# Shaping a minibinder, one round of swaps at a time

The target is a 4-carboxymuconolactone decarboxylase domain protein from Rhodothermales.

Target sequence: MATTTAEETAAEQVHEKAEQALGFVPNLITEITDENPAVADAYLTSQALVEEGGVLSAAEQQAVILAVSSYNDCHYCTKAHAVAGQQAGLDAETVETINEGGLPSDDRLKSLVRATRRIFGKRGWLSDVDEAEFADLGLERPELYEIVALAGIKTISNYVNHIADTEVDEPFQT

Starting minibinder: SAEESIEQFARFQLNMFKKALKKSIRQAGEDGLPAVLANAEQLNGPRKRQLADFAAEEVRKEAERRQ

Structure prediction before any mutation:
């Protein structure tokens, strides 16, 4: 209850940013903002910077995010990004396959999902052979570092949702 | 309420579509911009005009940025 004026302003600014980016304030953002608005601001800001400036397409970014979220077993995030992914051009079969731990049929998306899971499984310790394999698939360091960034950013939301047992927003339930 | 949920979902969908469209425009090669516009003009529904206007303006901004 003893919230300072600076903390109230920070929370309001985060909510405005979420409204502009997402169209409403999802339960995840309310949860983070209520406990630590600086974390919410960092999360939204870093996500926006990578989404806007990254080398992957919007559909490719969503495929990576789905792979991260399913790897981290975050039901909330797989629901939200199933919607966002389809708006970015992923078909429903691709979204479902990635969420279930499978590999999508599109060669480029398959390569991105493999790289995402390899990076997680090896905790970033890619060998020279791993890098050569991904380079042959068109995934060089710019793509790999973007995957790392998306993985780190989305782990924030994935793990907050585990800690808080965040309820999936009604808009995402159907 | 159900009405609030429907409106929130629609705004979320619109925002995600706009983000993806803007990124497609920024990533398109010189020959790709006409195709991105053509895809935006295929949109149907109550927001078709607003999305077409949005796409045209974003293409204009990107063309200026490239100069």
């Amino acid at each position: 209850m003893a919230t300072t004026t600076a903390e109230e302003t920070a929370a309001e600014q985060v909510h405005e940013k979420a409204e502009q980016a997402l169209g409403f304030v999802p339960n995840l953002i309310t949860e983070i903002t209520d406990e630590n608005p600086a974390v919410a601001d960092a999360y939204l800001t870093s996500q926006a910077l990578v989404e806007e400036g990254g080398v992957l397409s919007a559909a490719e970014q969503q495929a990576v995010i789905l792979a991260v979220s399913s790897y981290n077993d975050c039901h909330y995030c797989t629901k939200a990004h199933a919607v966002a992914g389809q708006q970015a051009g992923l078909d429903a079969e691709t979204v479902e396959t990635i969420n279930e731990g499978g590999l999508p049929s599109d060669d480029r998306l398959k390569s991105l999902v493999r790289a995402t899971r390899r990076i997680f499984g090896k905790r970033g310790w890619l060998s020279d052979v791993d890098e050569a394999e991904f380079a042959d698939l068109g995934l060089e360091r710019p793509e790999l570092y973007e995957i790392v960034a998306l993985a780190g950013i989305k782990t924030i939301s994935n793990y907050v949702n585990h800690i808080a047992d965040t309820e999936v927003d009604e808009p995402f339930q159907t | 309420s159900a009405e609030e949920s429907i409106e929130q979902f629609a705004r979320f969908q619109l925002n995600m579509f706009k983000k993806a469209l803007k990124k497609s425009i920024r990533q398109a090669g010189e020959d790709g911009l006409p195709a991105v516009l053509a895809n935006a003009e295929q949109l149907n529904g109550p927001r078709k005009r607003q999305l077409a206007d949005f796409a045209a303006e974003e293409v204009r901004k990107e063309a200026e940025r490239r100069q």

All structures and outcomes here are computed predictions, untested by experiment.

## 1. What do N15V, M16Q and N39L do together?

Prediction: The trio is beneficial and becomes the working design. In the binder's first helix, Val15 keeps Asn15's packing against target Ala21 and Leu22 but gives up a hydrogen bond to the target's Gln20 backbone. Gln16 meets only target Gln87, where methionine also reaches Leu22 and Ala84. In the second helix, Leu39 newly grazes target residues 87 to 89. This round cannot separate the three effects.

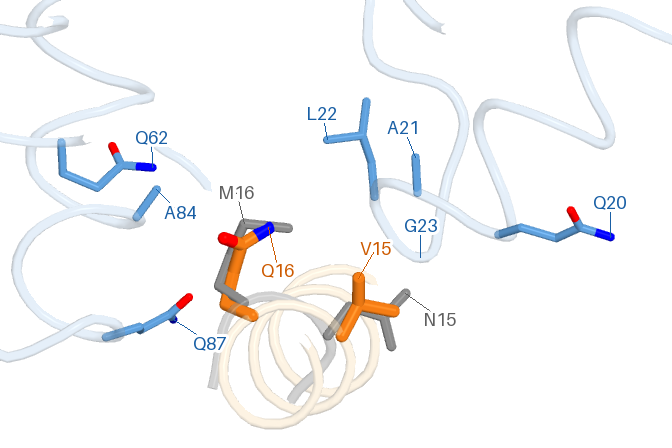
N15V and M16Q (old side chains gray, new orange) near target Gln20, Ala21, Leu22, Ala84 and Gln87 (blue). Dashes in these pictures mark polar contacts in a single prediction; the text goes by what most predictions agree on, which may be fewer bonds.

## 2. How do Q13H, F17L and A20V fare?

Prediction: They are strongly deleterious and are dropped. In the working design, binder Gln13 and Phe17 rest against target Gln87, while binder Ala20 brushes target Ala58. The variant cannot be placed reliably on the target, so its contacts offer no explanation.

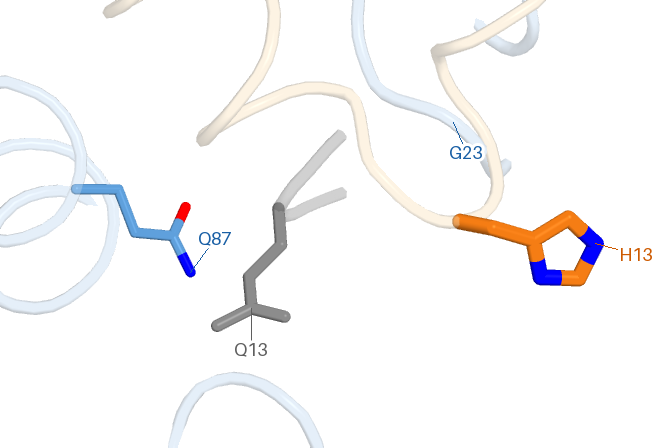
Q13H, overlaid on the earlier design's pose, with target Gly23 and Gln87.

## 3. What does K19L change?

Prediction: Binding is expected to weaken, so Lys19 stays. The lysine forms a salt bridge with target Glu51 and a hydrogen bond to the target's Ala21 backbone. Leucine merely lies against target Glu51 and Glu52, and binder Gln16 and Gln27 lose contacts too. This acidic patch probably prefers a positive partner.

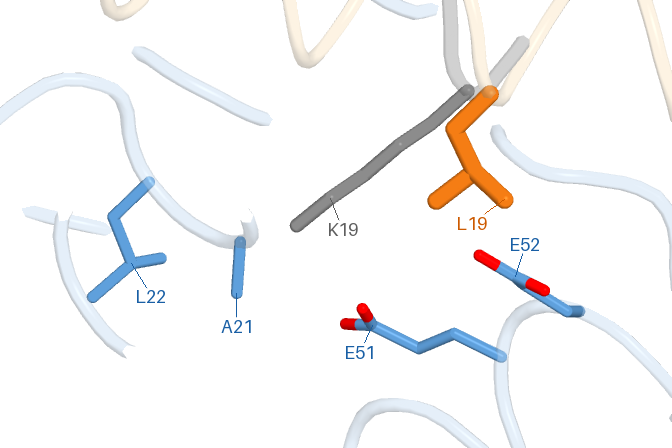
K19L beside target Ala21, Glu51 and Glu52.

## 4. What is the effect of S5A?

Prediction: The swap is neutral and is not kept. Near the start of the binder's first helix, serine and alanine both touch target Glu170, suggesting that the hydroxyl adds little.

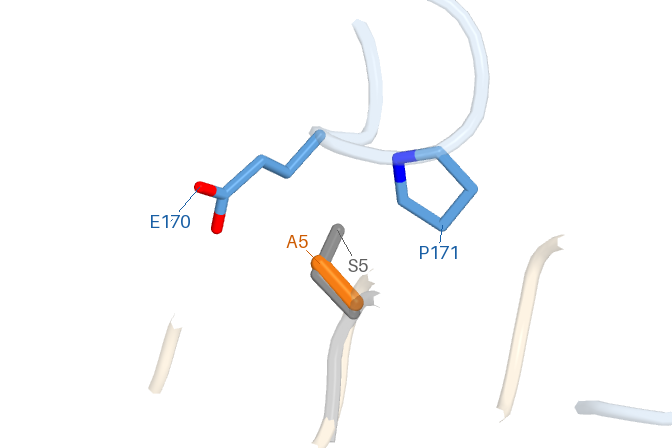
S5A with target Glu170 and Pro171.

## 5. What comes of A20T?

Prediction: This swap is beneficial and joins the working design. Binder Ala20 scarcely reaches target Ala58, whereas threonine settles against both Ala58 and Ala88. The larger side chain seems to fill a gap between two target helices.

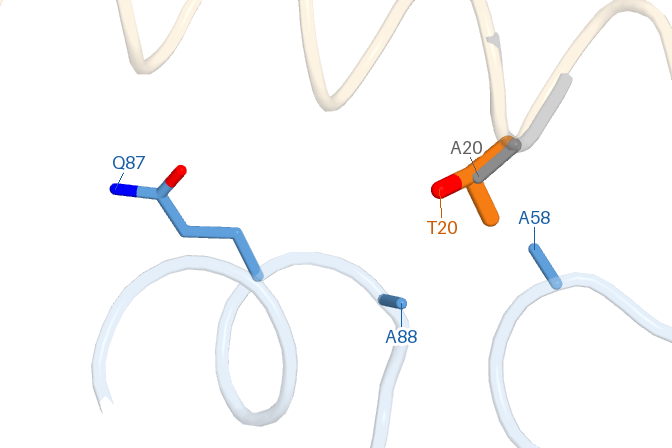
A20T near target Ala58, Gln87 and Ala88.

## 6. What does F17L do alone?

Prediction: It is deleterious, and Phe17 remains. The binder's ring leans on target Gln87, which leucine only skims. Shorter reach may be the cost in a design where the ring makes that contact.

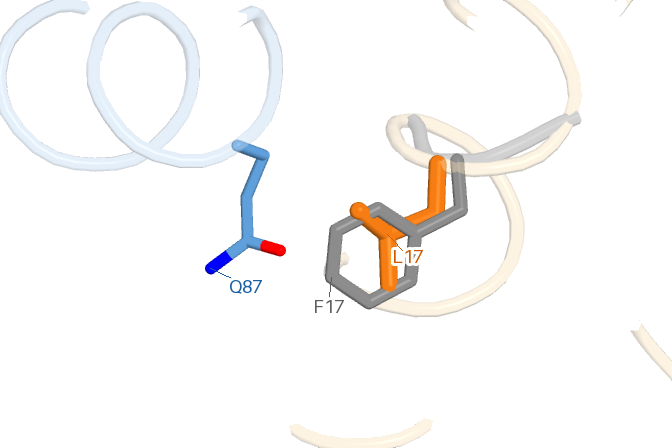
F17L next to target Gln87.

## 7. Does L37M make a difference?

Prediction: The effect is neutral, so Leu37 stays. Neither side chain at this second-helix position makes lasting contact with the target, which fits the outcome.

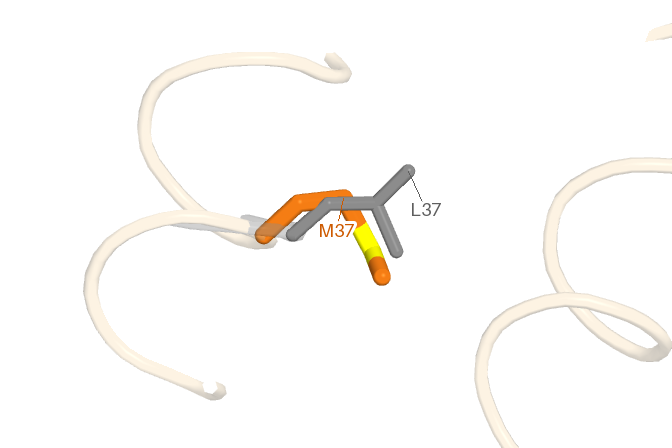
L37M, with no target residue near enough to draw.

## 8. How does F12L play out?

Prediction: Modelled binding weakens sharply, and the swap is discarded. Binder Phe12 sits in a mostly hydrophobic pocket of target Leu22, Phe24, Val83, Ala84, Gln87 and Phe172. Leucine loses Phe24, Val83 and Ala84, and new contacts from binder Gln8 and Gln16 do not compensate. The ring's size and flat shape appear to matter beyond hydrophobicity alone.

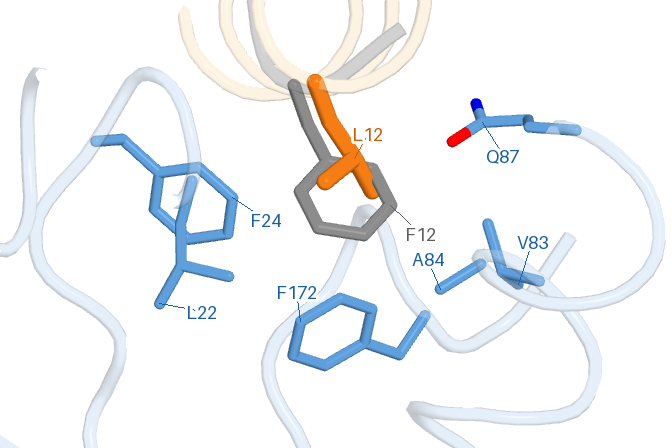
F12L among target Leu22, Phe24, Val83, Ala84 and Phe172.

## 9. What happens with Q13L?

Prediction: It is strongly deleterious, so Gln13 stays. Both side chains touch target Gln87, though binder Phe12 loses its contact there and binder Ser5 gains a hydrogen bond to target Glu170. A polar amide may suit Gln87 better, but the contacts do not explain so large an effect.

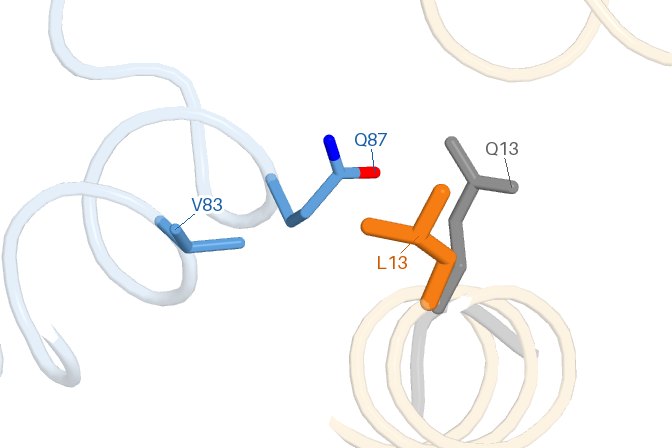
Q13L with target Val83 and Gln87.

## 10. What about V15M with Q16L?

Prediction: The pair is expected to weaken binding greatly and is set aside. Binder Met15 keeps valine's partners, target Ala21 and Leu22. Binder Leu16 touches target Ala84 as well as Gln87, while binder Phe12 loses both. The new side chains may disturb the ring's seating, though neither can be singled out.

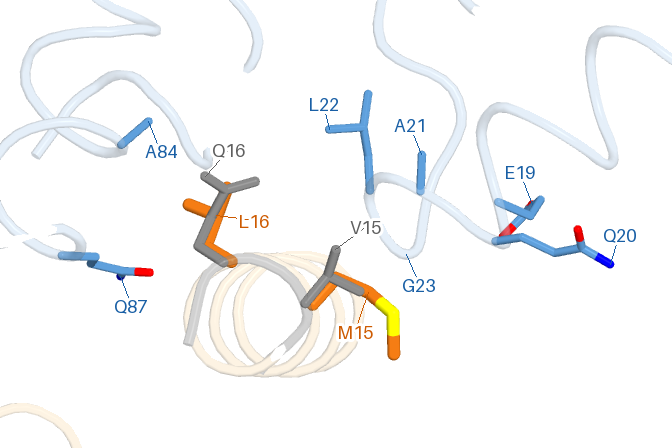
V15M and Q16L near target Ala21, Leu22, Ala84 and Gln87.

## 11. What does the reversion V15N do?

Prediction: It is deleterious, so Val15 stays. Asparagine still contacts target Ala21 and Leu22, but its original hydrogen bond to the target's Gln20 backbone does not return. This isolates one swap from round 1 and suggests that compact, nonpolar valine better matches these nonpolar neighbours.

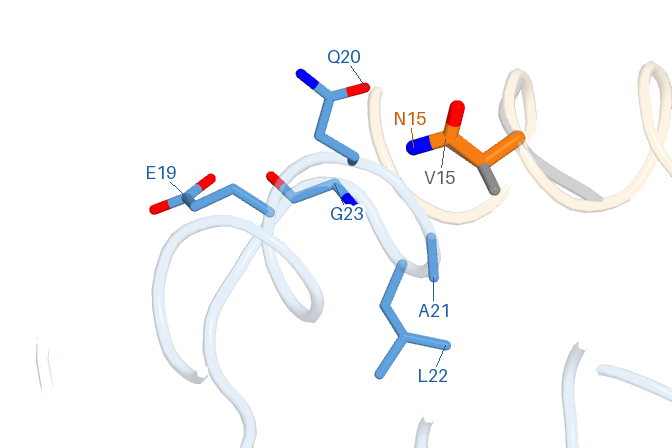
V15N beside target Gln20, Ala21 and Leu22.

## 12. How does F12N fare?

Prediction: Computed binding weakens, and Phe12 is retained. Asparagine makes a hydrogen bond to the target's Leu22 backbone but keeps only target Phe24 among the ring's packing partners. That bond may be why it costs less than leucine does.

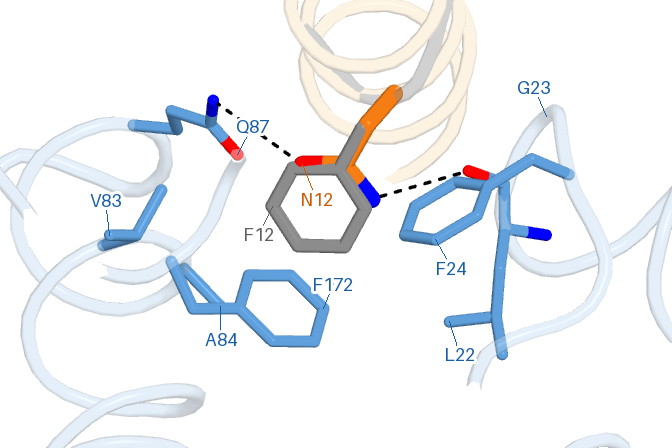
F12N with target Leu22, Phe24, Val83 and Phe172.

## 13. What follows from F12Y?

Prediction: The swap is strongly deleterious and is dropped. Tyrosine keeps target Leu22, Phe24, Val83 and Phe172 but loses Ala84 and Gln87, and binder Thr20 parts from target Ala88. The pocket may lack room or a partner for the added hydroxyl, nudging the helix away.

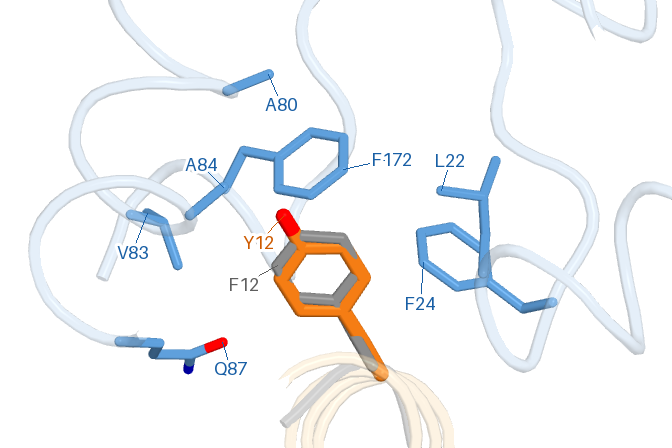
F12Y among target Leu22, Phe24, Ala80, Val83, Ala84 and Phe172.

## 14. What do F9L and P46K do together?

Prediction: Modelled binding strengthens, and both enter the working design. Binder Leu9 keeps target Pro171 but gives up phenylalanine's contacts with Val83 and Thr174. Binder position 46 has no stable target contact before or after, though removing proline may steady the second helix. Elsewhere, binder Gln8 and Gln16 gain contacts while Phe12, Lys22 and Lys23 lose some. The contacts give no clear cause, and neither swap is tested alone.

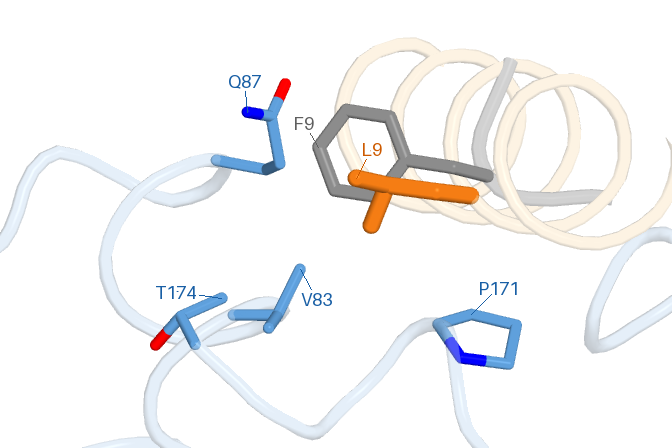
F9L near target Val83, Pro171 and Thr174.

## 15. What is the effect of L39Q?

Prediction: It is beneficial and is carried forward. Binder Leu39 rests on target Gly89, whereas glutamine only brushes Ala88. The benefit may be indirect: binder Arg11 gains a salt bridge to target Glu19, binder Lys23 regains a hydrogen bond to the target's Leu56 backbone, and binder Arg47 meets target Gln87. These apparently outweigh contacts lost by binder Gln16 and Leu43.

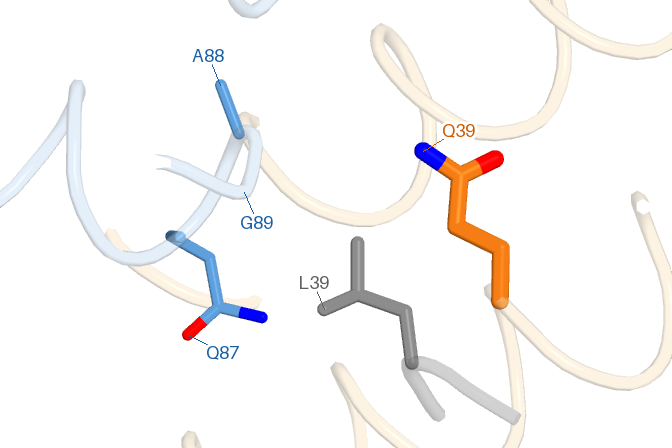
L39Q beside target Gln87, Ala88 and Gly89.

## 16. What does L43I change?

Prediction: It is strongly deleterious, so Leu43 stays. This second-helix leucine lightly touches target residues 86 to 89, and isoleucine loses even that. The new contacts of binder Arg11 and Arg47 vanish, as does binder Lys23's hydrogen bond to the target's Glu52 backbone. Isoleucine branches closer to the backbone, which may shift how the helices sit.

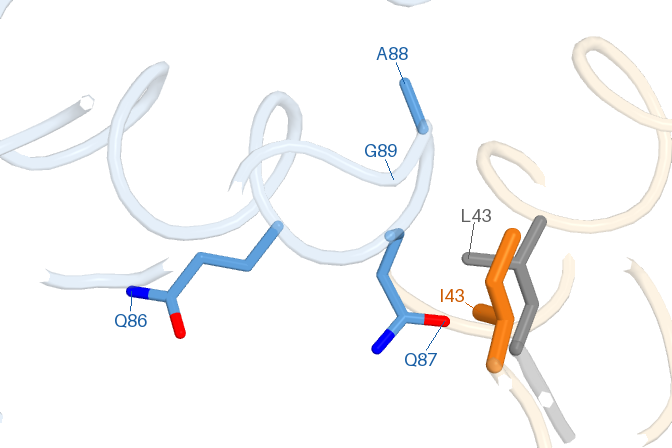
L43I with target Gln86, Gln87, Ala88 and Gly89.

## 17. How does F17L behave in the current working design?

Prediction: This time it is neutral, and Phe17 is kept. The ring now only grazes target Gln87, just as leucine does. Unlike in round 6, there seems to be little contact to lose, so a swap's effect can depend on its surroundings.

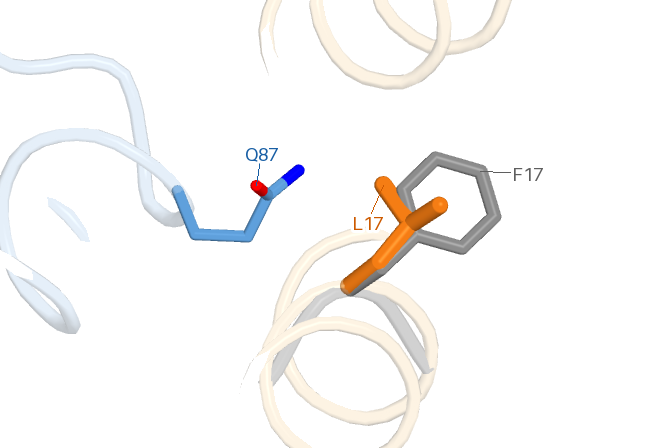
F17L near target Gln87.

## 18. What happens with T20Q?

Prediction: The swap is neutral, leaving Thr20 in place. Glutamine reaches the same target residues, Ala58 and Ala88, and binder Leu43 gains contact with target Gly89. Either side chain appears able to span the gap.

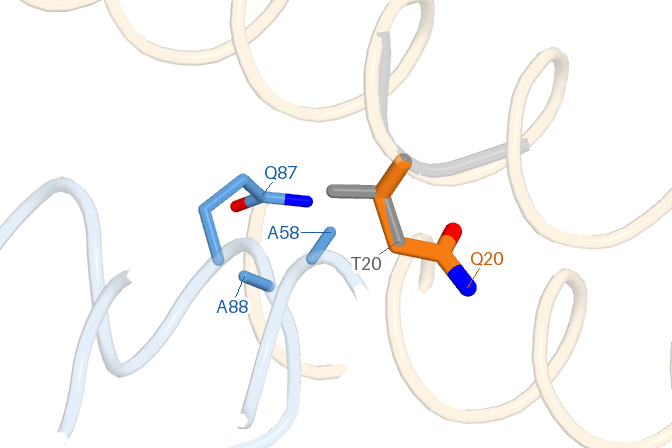
T20Q with target Ala58, Gln87 and Ala88.

## The resulting design

The best design is the one from round 15, predicted to be far better than the start. It carries F9L, N15V, M16Q, A20T, N39Q and P46K.

Final sequence: SAEESIEQLARFQLVQFKKTLKKSIRQAGEDGLPAVLAQAEQLNGKRKRQLADFAAEEVRKEAERRQ

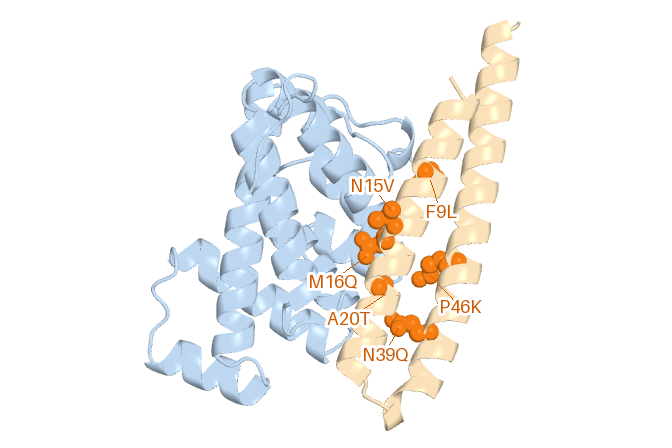
The final complex, with the target pale blue, the binder pale orange and side chains that differ from the start as orange spheres.

## What this target wants from a binder

The predictions favor a first helix anchored by Phe12 in the pocket of target Leu22, Phe24, Val83, Ala84 and Phe172. Around that anchor, they favor valine at binder position 15, glutamine at 13 beside target Gln87, and threonine or glutamine at 20 to reach target Ala58 and Ala88. Binder Leu9, Gln16 and Lys46 are supported only as parts of combinations.

Polar contacts surround this core. Binder Lys19 pairs with target Glu51, and replacing it with leucine is predicted to weaken binding. Binder Arg11, Lys22 and Lys61 also pair with target glutamates, while binder Lys23 and Gln27 hydrogen-bond to the target backbone and binder Phe54 lies against target Pro171, though none of these is varied. On the second helix, the predictions prefer Gln39 and Leu43 despite their light contact.

The swaps to avoid are leucine, asparagine or tyrosine at binder position 12, leucine at 13 or 19, asparagine at 15, the Met15 and Leu16 pair, and isoleucine at 43. Positions 5 and 37 tolerate the mild swaps tried, while tolerance at 17 depends on the rest of the design.